The target was a SnoaL-like domain-containing protein.

Target sequence: MSMHPPHTIAPSDLPQTITRYLRAHRDRDTATAVTAFTGDATVTDDGNTYQGATAIEQWLKRSATEFTFTIELTDAQQTDPTHYVVTHHLEGNFPGGSVDLRYRFSLRDDLIERLIIEP

Starting nanobody, numbered sequentially rather than by an antibody scheme: QLQLQESGPGLVKPSETLSLTCTVSGGSISERNYRWGWIRQPPGKGLEWIGHILDIRITKYNPSLENRVTISVDTSKNQFSLKLSSVTAADTAVYYCARGGRTPLSPPHRGQGTLVTVSS

Predicted complex (target, then binder):
């Protein structure tokens, strides 16, 4: 597997698992969003780590009830065959009102094994 | 374990200044990459963000309140505070202090909340 420089891809060229997760998350469909992860996956949101399907599902449910916000995909990059970086712009009723977030996806067996989210 | 506790008067007269303090224990207000702020919930309404301070230096306030609000820190006491001037009955709410990260995707750590009533 060769290491290539990151390159921009169309959102339609993202792996189906990533698009399933992003769509489910936008639609507040936590049950579907959780299916995109391996059983032992991790999500790290700005240094807060959620390990395994149960913790990830609870994290998804909590964010759906505390704040309301819109999510707009603004960039997609592939950094190697199993790693993607998707940038979103969020606006809503949370502190600051808006933020640009980078979602770093690591895939294994066509599922998300690690998701790192940071501004 | 991190704990936040609000303190201050529960009754404030109209046109006066609402003043609250948040005492932080089990963590340091000087820790980087955290936002320390205030949220309120008026009776029967949703949560409203008031403002925060990032890394004890950079303030951001809800635009609807920014002319009346000041958030400040006292690192020697591990405390931060809210002052909201020229209050009216519309400022009656439960006030929470909170520590949040840089994203809206994880819940903030909130205090228990304190009711402040604005009444003559």
């Amino acid at each position: 597997m060769s290491m290539h420089p990151p390159h921009t891809i169309a959102p339609s060229d993202l792996p189906q698992t990533i698009t399933r997760y992003l769509r489910a998350h936008r639609d507040r469909d936590t049950a579907t969003a959780v299916t995109a992860f391996t059983g032992d996956a991790t999500v790290t949101d700005d240094g807060n780590t959620y390990q395994g399907a149960t913790a990830i599902e609870q994290w998804l449910k909590r964010s759906a009830t505390e704040f309301t916000f819109t999510i707009e995909l603004t960039d997609a990059q592939q950094t190697d065959p199993t790693h993607y970086v998707v940038t979103h712009h969020l606006e809503g009723n949370f502190p600051g009102g808006s933020v640009d977030l980078r979602y770093r996806f690591s895939l294994r067996d066509d599922l998300i094994e690690r998701l790192i989210i940071e501004p | 374990q991190l704990q936040l506790q609000e303190s201050g008067p529960g009754l404030v007269k109209p046109s006066e200044t609402l003043s609250l303090t948040c005492t932080v224990s089990g963590g340091s207000i000087s820790e980087r990459n955290y936002r320390w702020g205030w949220i309120r919930q008026p009776p029967g309404k949703g949560l409203e963000w008031i403002g925060h301070i990032l890394d004890i230096r950079i303030t951001k306030y809800n635009p609807s309140l920014e002319n009346r609000v000041t958030i400040s820190v006292d690192t020697s006491k591990n405390q931060f505070s809210l002052k909201l001037s020229s209050v009216t009955a519309a400022d009656t709410a439960v006030y929470y202090c909170a520590r949040g990260g840089r994203t809206p995707l994880s819940p903030p750590h909130r205090g228990q909340g304190t009711l402040v009533t604005v009444s003559s």

Every structure and outcome here was predicted by computer, and none was measured.

## Design 1: L105S

L105S likely made the nanobody a looser binder than the starting design, which remained the working design. This CDR3 leucine had rested against target W59, F69, L101 and I117, its backbone hydrogen-bonding to W59. Serine gave no reliable pose, suggesting that the starting loop depended on that hydrophobic packing.

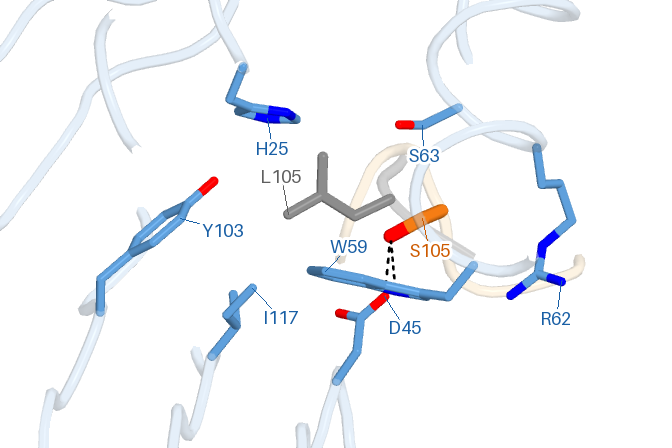
L105S, with the old side chain gray, the new one orange, and target residues including W59 and I117 blue. Throughout, dashed lines are the polar contacts of just the one model drawn; only those that persist from model to model count as bonds in the text.

## Design 2: L105P

After L105P, the binder was predicted to hold the target about as tightly as the working design did, and the edit was not kept. Proline still met target F69 and L101, trading W59 and I117 for L90, F94 and V99. This nonpolar packing, with new contacts from binder T103 and P104, may have offset the loss of binder R102's salt bridge to target D46.

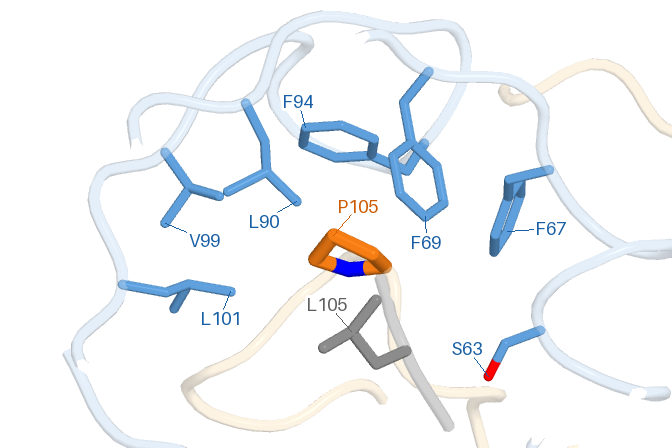
L105P among target F69, L90, F94, V99 and L101.

## Design 3: P104R

For P104R, the predicted change in binding was a decrease, so the edit was dropped. The CDR3 proline had nestled against target F69, L90 and F94. Arginine left the binder's placement uncertain, plausibly because a long, charged side chain suited this hydrophobic patch poorly.

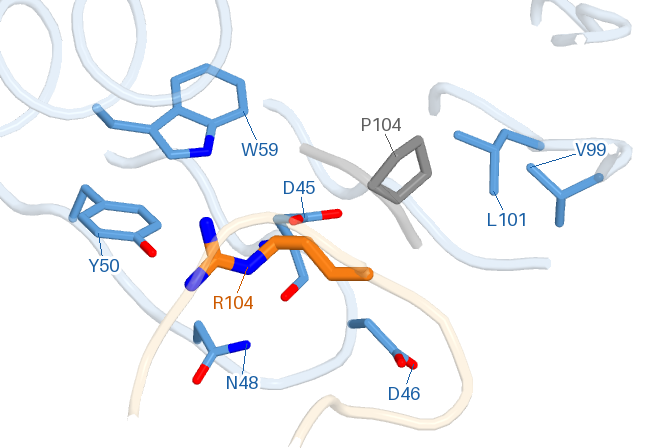
P104R laid onto the earlier pose, near target D45, D46, W59 and L101.

## Design 4: P108K

P108K was predicted to make a weaker binder than the working design and was set aside. P108, in CDR3, had touched target E66. Lysine can pair with glutamate, but no dependable pose emerged to support such a pairing; its length may have been hard to accommodate.

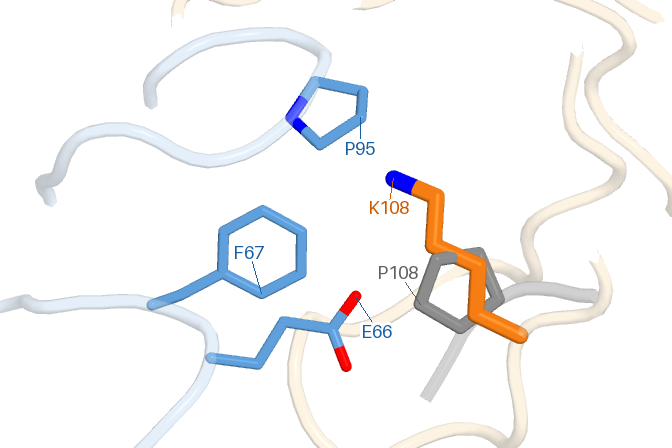
P108K laid onto the earlier pose, beside target E66, F67 and P95.

## Design 5: P108W

With P108W, the modelled hold on the target was looser, and the working design stood. Replacing the compact proline beside target E66 with tryptophan gave no convincing complex. Together with lysine, this hinted that large side chains fitted badly here.

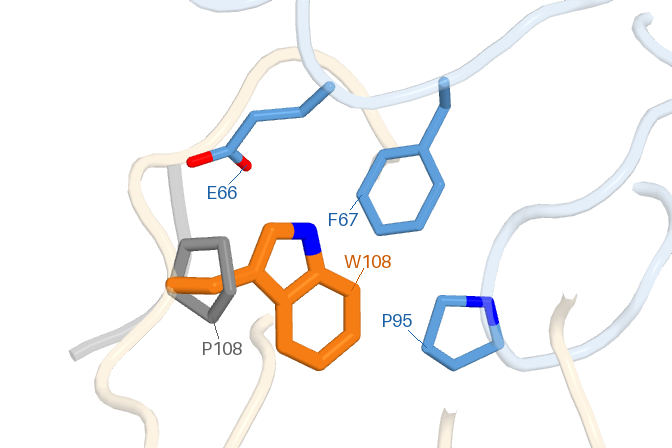
P108W beside target E66, F67 and P95.

## Design 6: T103V

The computed effect of T103V was reduced binding, and it was discarded. This CDR3 threonine had hydrogen-bonded to target D45 and lain against D45, D46, L101 and P119. Valine, similar in shape but lacking the hydroxyl, produced no trustworthy pose, which pointed to a role for the hydrogen bond.

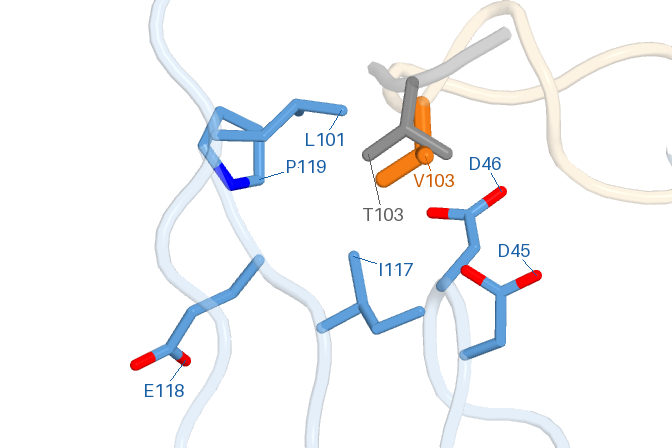
T103V near target D45, D46, L101 and P119.

## Design 7: R102K

R102K likely loosened binding relative to the working design and was not retained. The CDR3 arginine had formed a salt bridge and a backbone hydrogen bond with target D46, while touching P119. Lysine preserved the charge, yet the pose became uncertain, so arginine's reach or broad guanidinium group may have mattered.

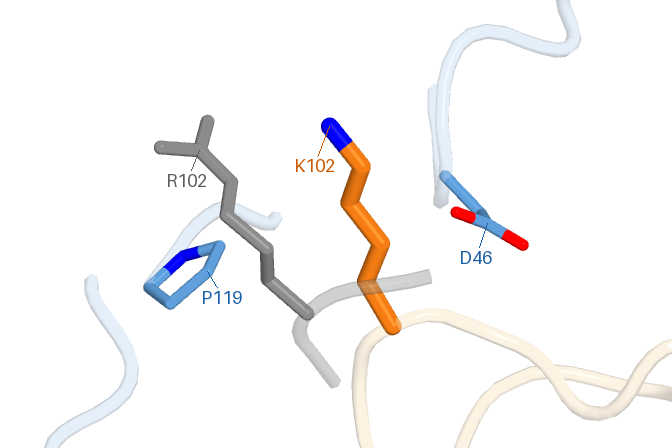
R102K beside target D46 and P119.

## Design 8: S106M

After S106M, the predicted grip roughly matched that of the working design, which stayed unchanged. The CDR3 serine had hydrogen-bonded to target D45, Y50 and W59. Methionine instead leaned on target W59 and R62, while binder L47 reached target E66. Added packing apparently made up for the lost polar bonds.

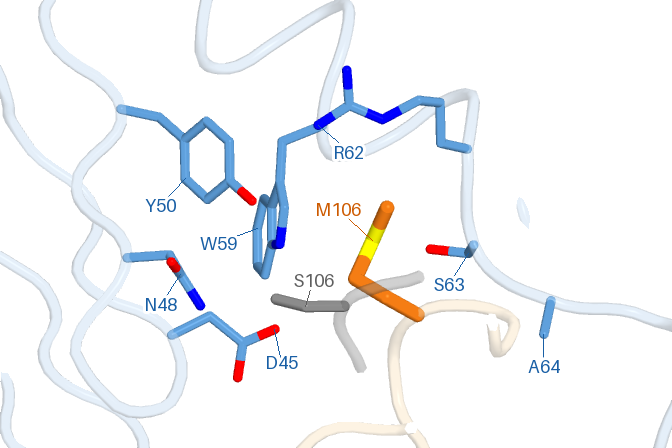
S106M near target D45, Y50, W59 and R62.

## Design 9: T103A

Predicted binding decreased with T103A, so threonine stayed. Alanine could not supply the hydroxyl bond to target D45 and offered less surface to L101 and P119. As with valine, the binder could not be placed reliably, strengthening the case for the hydroxyl.

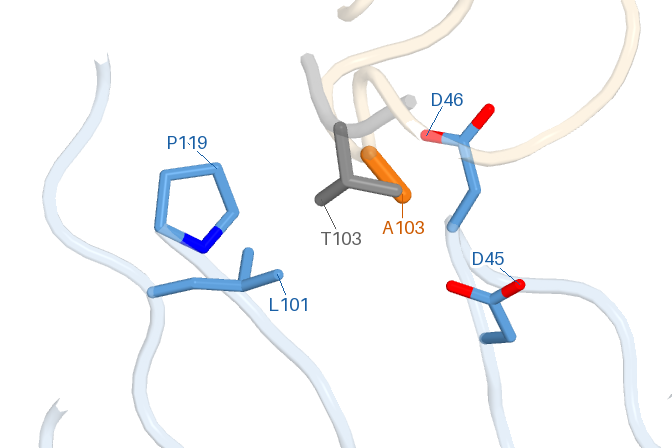
T103A near target D45, D46, L101 and P119.

## Design 10: R57G

R57G probably made a looser binder than the working design and was left out. This CDR2 arginine had no consistent contact with the target, and the glycine variant had no dependable pose. The contacts did not explain the result.

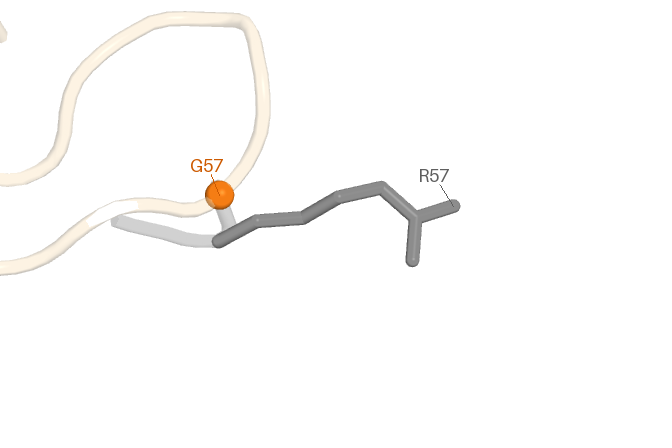
R57G, with no target residue close enough to draw.

## Design 11: R102T+P104L

After R102T+P104L, the binder was expected to hold on more loosely than the working design, and neither edit was kept. Threonine removed the charge that had paired with target D46, while leucine replaced the rigid ring against target F69, L90 and F94. The pose was uncertain, and either edit or both could have been responsible.

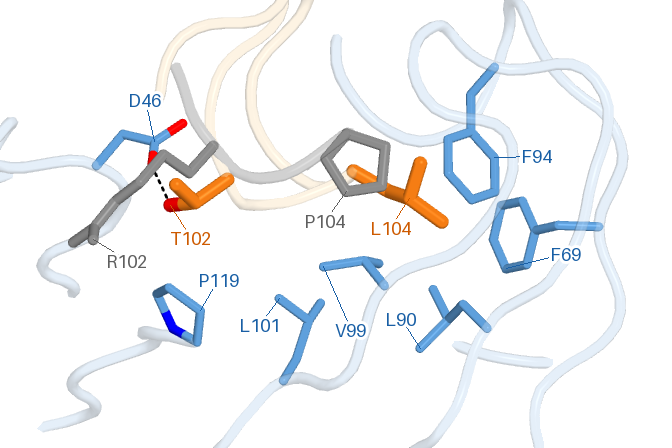
R102T+P104L with target D46, F69, L90, F94 and P119.

## Design 12: G100L

For G100L, the predicted change in binding was an increase, and this became the working design. The CDR3 glycine had made no lasting contact, whereas leucine reached target P95. Binder I39 and P104 also met target F67, and binder L47 met target E66. The wider packing seemingly outweighed the loss of binder T103's packing against target D45 and D46, and of binder S106's hydrogen bond to target Y50.

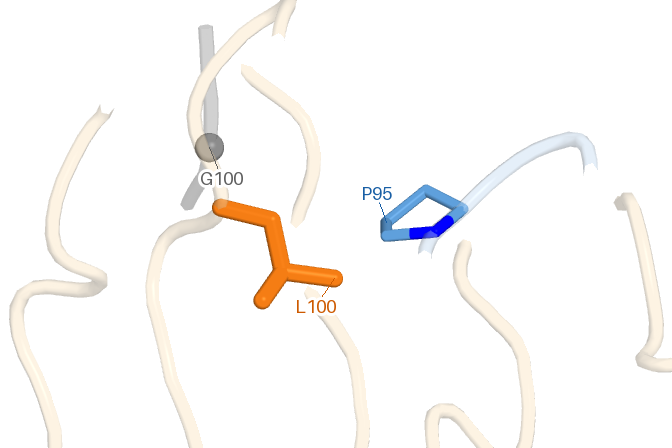
G100L beside target P95.

## Design 13: P104G

P104G likely weakened the binder relative to the working design, now carrying G100L, and was dropped. Proline had fitted against target F67, F69, L90 and F94. Glycine gave no reliable pose, perhaps because it removed both the nonpolar ring and its restraint on the loop.

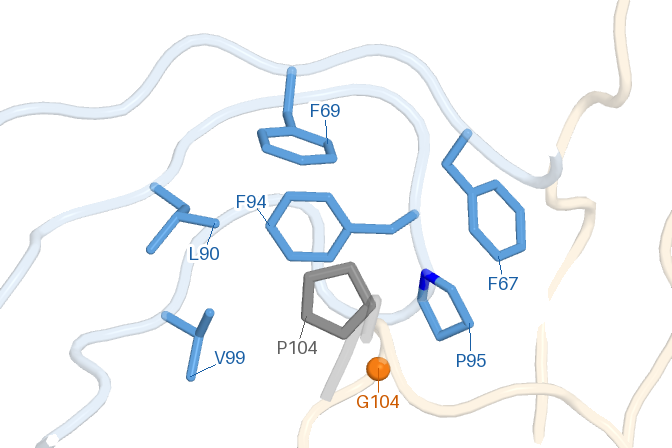
P104G among target F67, F69, L90 and F94.

## Design 14: S106Y

With S106Y, the computed hold was looser than the working design's, so serine stayed. In this background it had hydrogen-bonded to target D45 and D46. Tyrosine left the complex poorly defined; its rigid ring may have fitted less easily than the flexible methionine tolerated earlier, though the backgrounds differed.

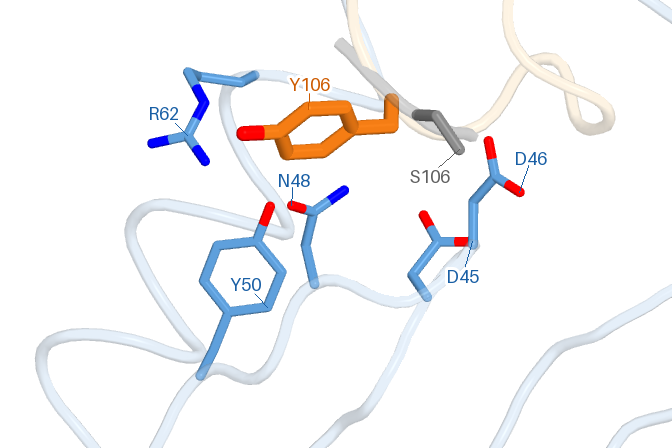
S106Y near target D45, D46, N48, Y50 and R62.

## Design 15: L105S

The predicted effect of L105S, this time alongside G100L, was a large increase in binding, and it joined the working design. Leucine had contacted target F69, L101 and I117, with a backbone hydrogen bond to S63. Serine instead hydrogen-bonded to target D45 and lay against W59 and S63.

Elsewhere, binder K60 gained a hydrogen bond to the backbone of target G96, and binder W49 reached target G97. Binder I39 and P104 lost target F67, and binder S106 lost its bond to target D45. Only G100L distinguished this from design 1, so L100 may have supplied enough anchoring for the loop to adopt a more polar arrangement.

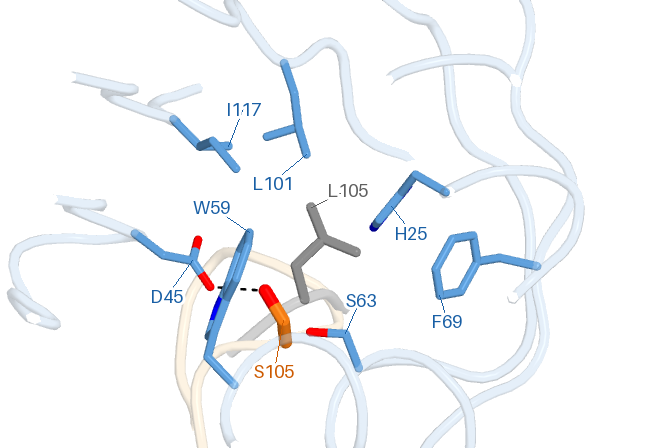
L105S with target D45, W59, S63, F69, L101 and I117.

## Design 16: I56V+P108G

I56V+P108G likely made a far tighter binder than the working design, and both edits were kept. Position 56, in CDR2, had no consistent target contact before or after. P108 had only grazed target E66, and glycine made no stable contact. However, binder L47 gained a backbone-to-backbone hydrogen bond with target E66, and binder S105 a hydrogen bond to target W59. A smaller, more flexible residue at 108 might have let the loop settle, but neither edit was tried alone.

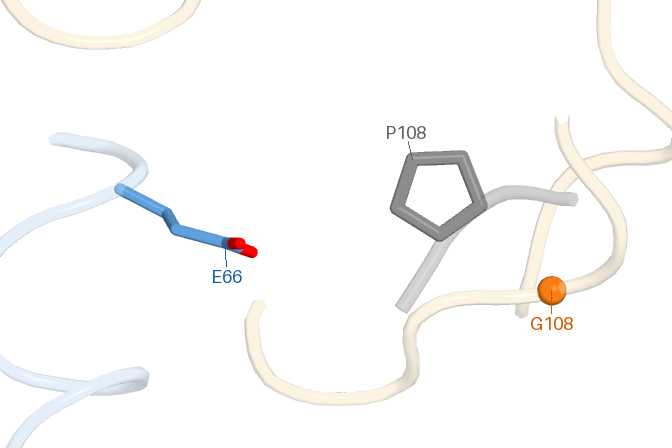
P108G beside target E66.

## The final design

The best design carried I56V+G100L+L105S+P108G. Its interface was modelled with confidence, and it was predicted to bind far better than the start.

Final sequence: QLQLQESGPGLVKPSETLSLTCTVSGGSISERNYRWGWIRQPPGKGLEWIGHILDVRITKYNPSLENRVTISVDTSKNQFSLKLSSVTAADTAVYYCARLGRTPSSPGHRGQGTLVTVSS

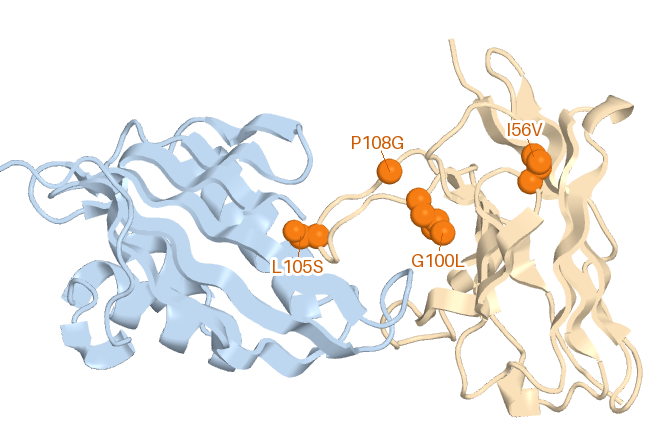
The final complex, with the target pale blue, the binder pale orange, and side chains differing from the start as orange spheres.

## What the predictions favored

The predictions favored a CDR3 that matched both the target's acidic pair and its hydrophobic patch. Arginine at binder position 102 paired with target D46, while small hydroxyl-bearing residues at 103, 105 and 106 hydrogen-bonded to D45 or D46. Proline at 104 fitted target F69, L90 and F94, and leucine at 100 covered target P95. Serine at 105 was favored only with L100 present; without it, leucine or proline fared better.

Outside CDR3, framework L47 and W49 made backbone hydrogen bonds with target E66 and N93, respectively. Binder R35 touched target P95, binder K60 bonded to target G96, and binder R110 formed a salt bridge with target E66. These positions were never edited, so their side-chain preferences remained untested.

The predictions argued against lysine at binder position 102, losing the hydroxyl at 103, replacing proline at 104, tyrosine at 106 and, for unclear reasons, glycine at 57. At 108 they disfavored the large lysine and tryptophan, and favored glycine in combination with valine at 56.